The target is the ricin B lectin domain-containing protein from Rhizoctonia solani, possibly represented here by a single domain.

Target sequence: MSIESGNYRITNVRFANLAFLADGDQSTPITADNNGGRDGEVWILSKQGNGKYNITNKAYQNAAWSSRPTAGQDVLVKSSGIQWDILETNNKAEYTINPYNDTDLYWSLSDNQVGTAVTLVKAATSDKKVHWKFEKA

Starting minibinder sequence: DFERLRREALRALREVARGLRSVRGAGPFIRRRRRKRRRVERATSVRELEEVLFQIRALGHQVAAEARRQRRAAEAQ

All structures and outcomes below were computed, and none was confirmed by experiment.

Predicted binding by the A65Y variant surpassed that of the starting design. On the binder's third helix, A65 had rested against target loop residues G115 and T116, and the tyrosine extended that contact to A117. Binder R68 also gained a salt bridge to target D111, while binder Q62 lost its hydrogen bond to target T31 and its contact with G115. The broader coverage of the loop may have outweighed those losses, and this variant became the current lead.

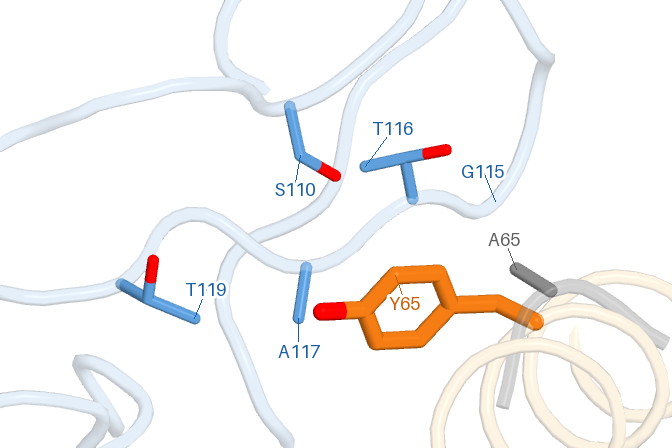
A65Y beside target G115, T116 and A117, with the old side chain in gray, the new one in orange and target residues in blue. In every panel, a dashed line is a polar contact in that particular model; the text follows the consensus of the predictions, so the two can differ.

Q62H probably impaired binding, and by a wide margin. The histidine, also on helix 3, kept the glutamine's packing against target T31 and added P29, but binder R69 lost a salt bridge to target D74. These changes did not clearly account for so large a drop, and the swap was not kept.

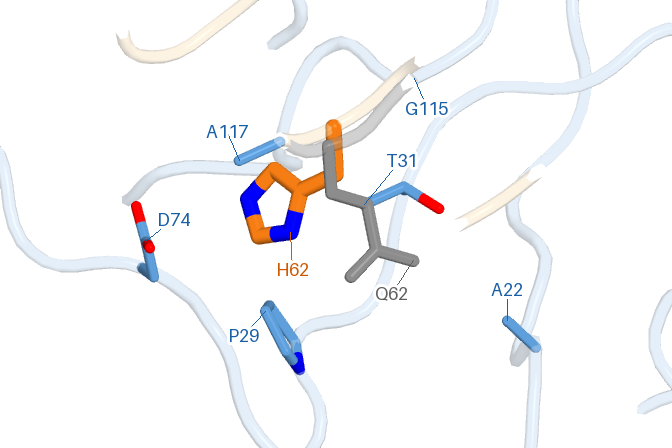
Q62H with target P29, T31 and G115.

For R68S, the prediction was that binding went sharply down. In the current lead, this helix 3 arginine paired with target D111, lay against Q113 and hydrogen-bonded to T116. The short serine held no lasting contact, and binder Q55 came away from target D23. With Y65 present, the arginine seemed to be an important anchor, and it stayed.

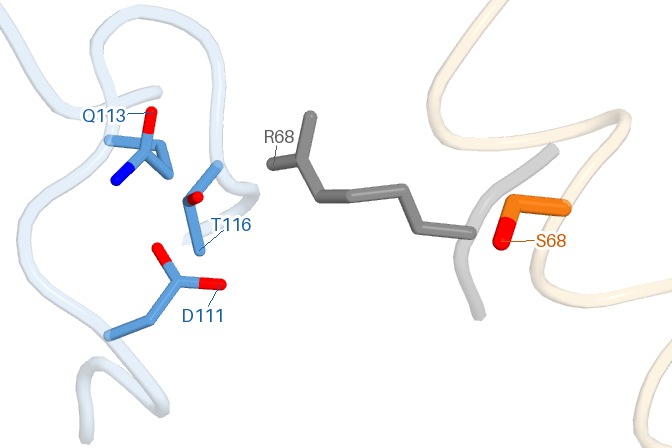
R68S with target D111, Q113 and T116.

The variant combining Y65A and R68S was compared with the current lead, and its predicted binding was judged better. Alanine gave up target A117 but kept G115 and T116, and this time S68 hydrogen-bonded to Q113. Binder Q62 regained its hydrogen bond to T31 and its contact with G115, and binder R32 met target P29, although Q55 lost its hydrogen bond to target Y60.

The value of serine thus depended on position 65, perhaps because alanine let the helix settle close enough for a short side chain to reach the loop. The new lead differed from the start only by R68S.

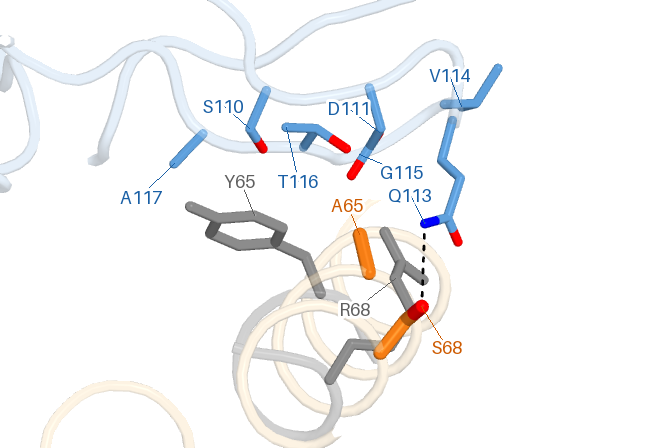
Y65A and R68S with target D111, Q113, G115, T116 and A117.

With R32Q and A65M, the modelled interaction was badly undermined. No reliable arrangement of the complex emerged, so the new contacts were unknown. The swaps removed a positive charge from helix 2, where R32 had touched target P29, and put a long side chain where alanine had met G115 and T116. Either could have been responsible, and neither was kept.

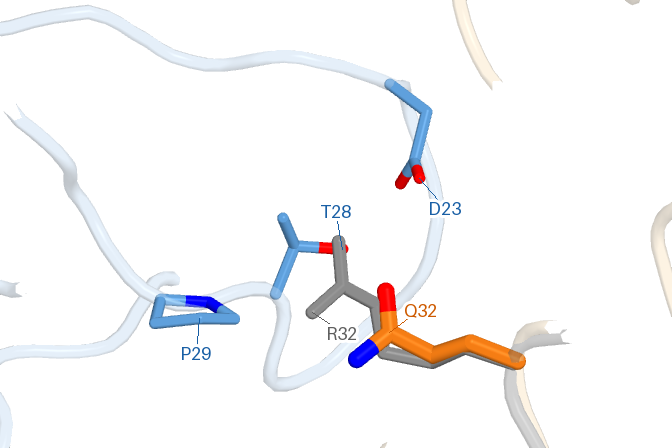
R32Q overlaid on the earlier design's pose, with target D23, T28 and P29.

Predicted binding by the A65R, R69K variant trailed far behind that of the current lead. R65 left target G115 and T116 and took over the D74 salt bridge from position 69, where lysine only grazed target G72. The binder shifted, with R32 moving from P29 to D25 and Q55 bonding to the target's A22 backbone, while R35 lost its packing on D25 and H61 left V114. The new polar contacts apparently did not make up for the lost packing, and the lead stood.

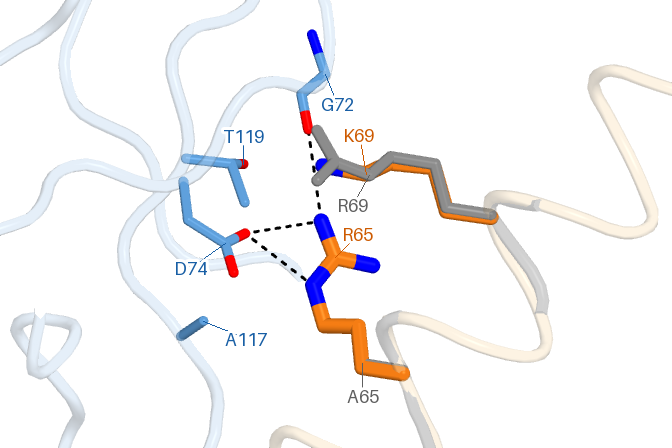
A65R and R69K with target G72, D74 and A117, the old binder superimposed on the new pose.

K36R with Q55Y probably weakened binding severely, and the binder could not be placed with confidence. K36 on helix 2 had formed salt bridges with target D23 and D25, and Q55 on helix 3 had also packed against D23. Arginine preserved the charge, so the bulkier pair may have crowded this acidic loop. Both swaps were dropped.

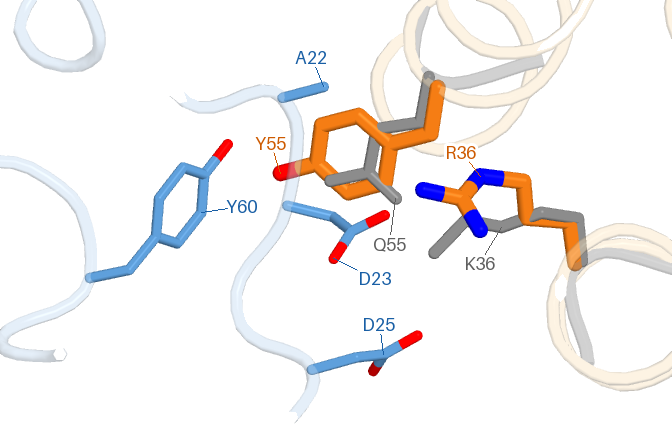
Q55Y and K36R overlaid on the earlier design's pose, with target D23, D25 and Y60.

For R39K, the call was that predicted binding stayed about flat. The helix 2 arginine had no persistent partner on the target, whereas lysine formed a salt bridge with D25. Binder R35 and K36 already paired with that aspartate, which may be why another charge added little. The lead kept R39.

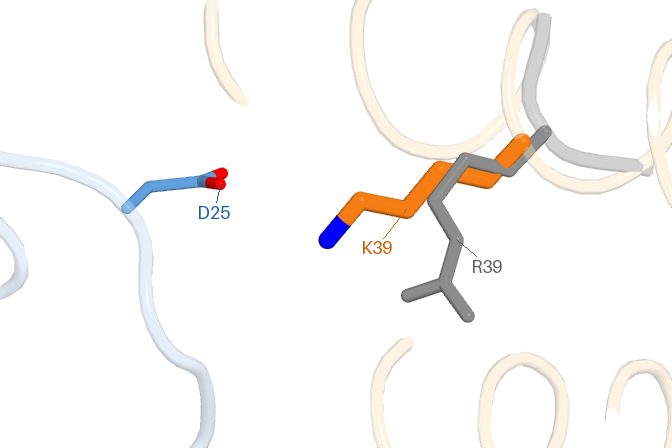
R39K with target D25.

The R32K, K36R, R69I variant was weighed against the current lead, and its computed binding was judged far worse. It gave no dependable pose. The helix 2 swaps kept their charges but changed the reach and shape of side chains that had met target P29, D23 and D25, while isoleucine could not replace R69's salt bridge to D74. The individual effects could not be separated, and none of the swaps was retained.

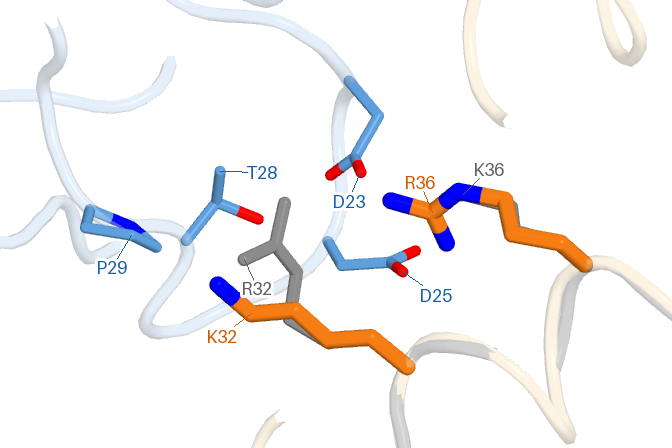
R32K and K36R overlaid on the earlier design's pose, with target D23, D25 and P29.

Owing to F54N, A65E and R69I together, the predicted interaction was greatly weakened, and the placement of the binder was uncertain. These helix 3 swaps removed the ring that lay against target F20 and R38, put an acid where alanine had met G115 and T116, and took away the partner of D74. The added negative charge may have suited this aspartate-rich surface poorly. The lead was unchanged.

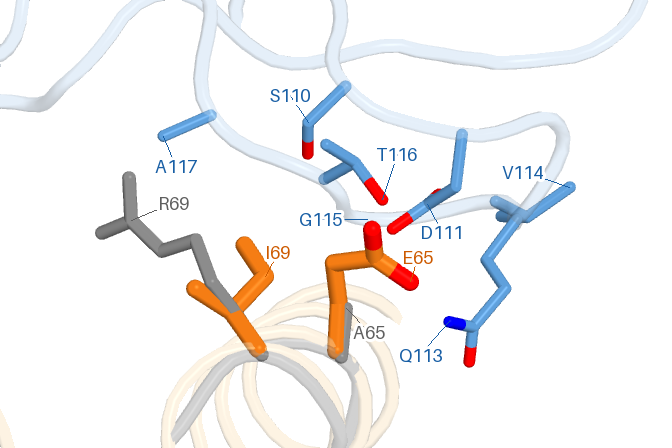
A65E and R69I overlaid on the earlier design's pose, with target D111, G115, T116 and A117.

Binding by the R32F, R72Y variant was predicted to fall well short of the current lead's. R32 had packed against target P29, and R72, near the end of helix 3, had paired with D111. Aromatic rings could in principle offer packing but no salt bridge, though without a trustworthy pose the cause remained unclear. Both arginines stayed.

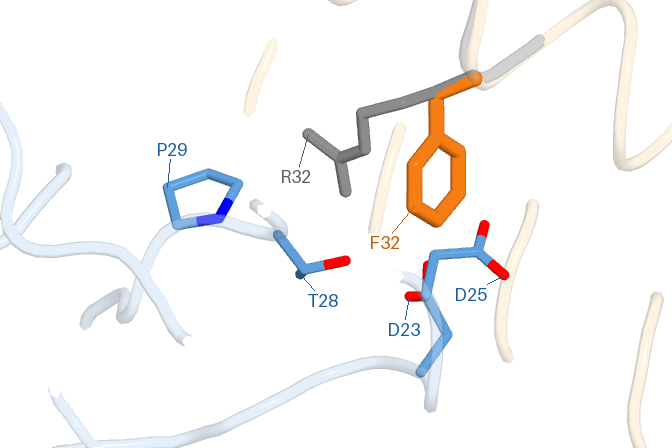
R32F overlaid on the earlier design's pose, with target D23, D25 and P29.

Q62N with R72Q probably did great harm to binding, and no well-defined complex was obtained. Asparagine may have been too short to reproduce Q62's hydrogen bond to target T31 and its contact with G115, and neutral glutamine could not form R72's salt bridge to D111. The pair was set aside.

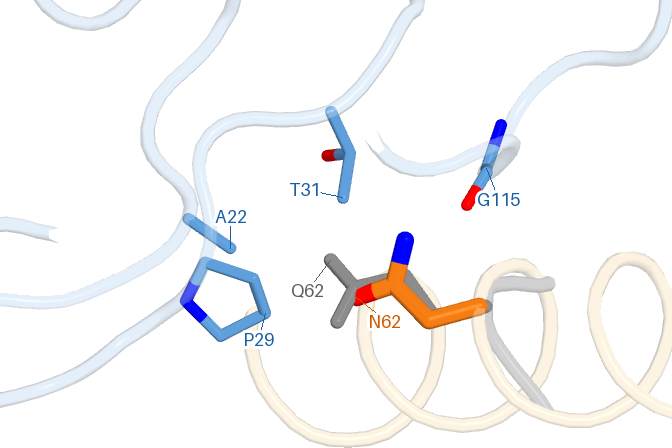
Q62N overlaid on the earlier design's pose, with target P29, T31 and G115.

The prediction for R32I, R35I and F54G was that binding went down. The binder adopted a different pose, in which position 32 moved from target P29 to D23, and position 35 exchanged its salt bridge to D25 for packing on P29. Glycine left F20 and R38 of the target without their partner and may also have loosened helix 3. The isoleucine contacts seemed an inadequate substitute, and the lead held.

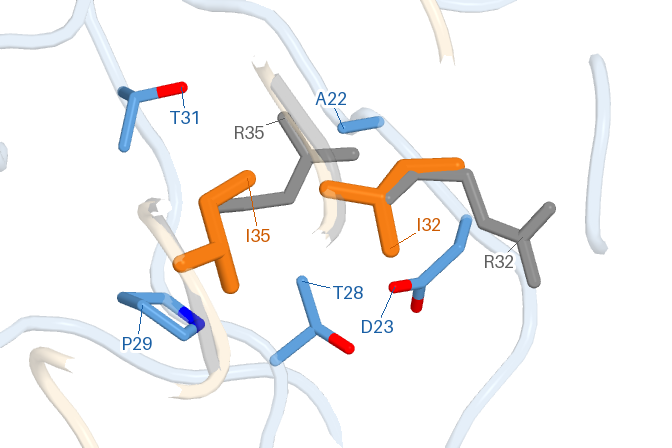
R32I and R35I with target D23, T28 and P29, the old binder superimposed on the new pose.

The F29E, H61A, Q62H variant was compared with the current lead, and its predicted binding was judged better. Position 29 on helix 2 had no stable target contact before or after, and A61 still touched target V114. H62 packed against P29 and T31, replacing the glutamine's hydrogen bond to T31 with one to the G115 backbone. Binder Q55 recovered its bond to target Y60, while R32 left P29.

Q62H had fared badly alongside H61, Y65 and R68, so smaller neighbours may have let the ring seat differently, though no swap could be credited alone. All three were carried into the new lead.

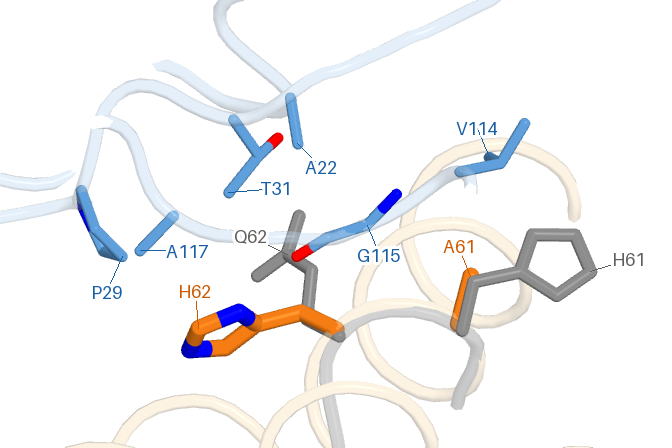
Q62H and H61A with target P29, T31, V114 and G115.

With R32Y, E51K and H62L, the computed interaction was heavily undermined, leaving no credible pose. Tyrosine removed the charge with which R32 now paired with target D23, and leucine's side chain could not copy H62's hydrogen bond to G115. The charge reversal on helix 3 fell on E51, which had no regular target contact. None of these swaps was kept.

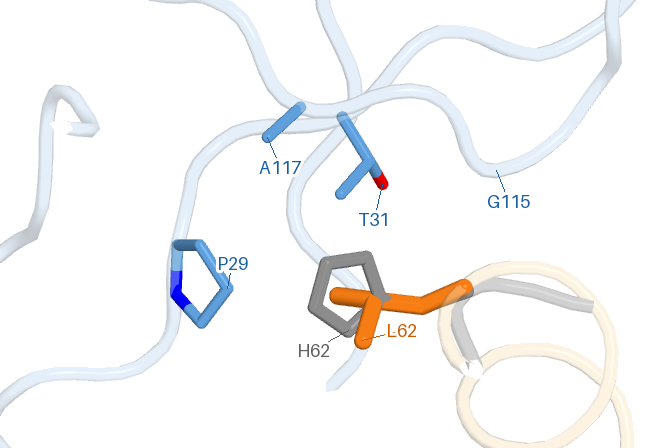
H62L overlaid on the earlier design's pose, with target P29, T31 and G115.

Predicted binding by the K36H, F54Q, A58Y variant resembled that of the current lead. H36 still touched target D23 but lost the salt bridges to D23 and D25, Q54 let go of F20 and R38, and binder A61 left V114. On helix 3, A58 had only brushed F20 and A22, whereas Y58 packed against both and hydrogen-bonded to target R38. The tyrosine plausibly offset the losses by covering the patch from the next helical turn. The lead was retained.

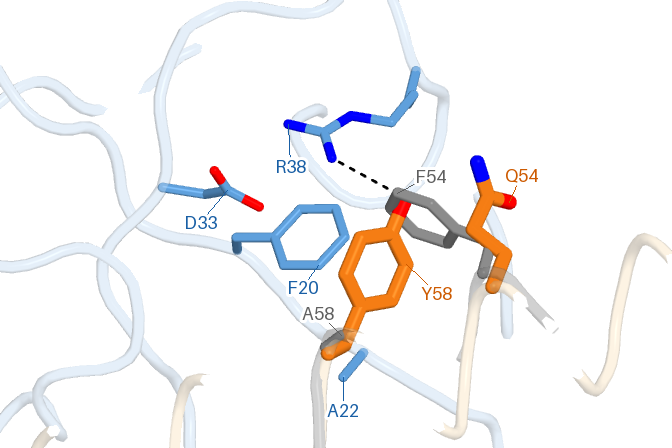
A58Y and F54Q with target F20, A22 and R38.

The best design overall carried F29E, H61A, Q62H and R68S. It had a confidently modelled interface and was predicted to bind far better than the starting design.

Final sequence: DFERLRREALRALREVARGLRSVRGAGPEIRRRRRKRRRVERATSVRELEEVLFQIRALGAHVAAEASRQRRAAEAQ

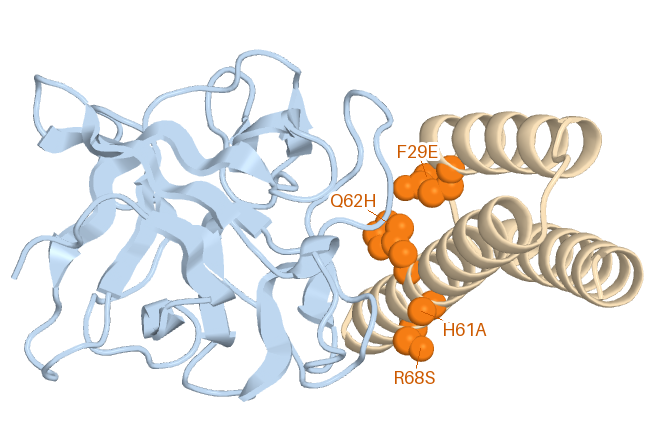
The final complex, with the target in pale blue, the binder in pale orange and side chains that differ from the start as orange spheres.

For this target, the predictions favored positive charges facing the acidic loops: binder R32, R35 and K36 against target D23 and D25, and R72 against D111. They also favored an aromatic ring over target F20, supplied by F54 or possibly by tyrosine at 58, and glutamine at 55 beside target D23 and Y60. Along the target loop from Q113 to T116, the preferred combination was small side chains at binder positions 61, 65 and 68, with histidine at 62 reaching P29, T31 and the G115 backbone.

These choices were interdependent, since S68 and H62 both fared poorly in the design carrying Y65. The predictions argued against replacing R32 or R72, against methionine or charged residues at 65, and against asparagine or leucine at 62, although each of these was tested only together with other swaps. An extra salt bridge to target D25 brought no evident gain.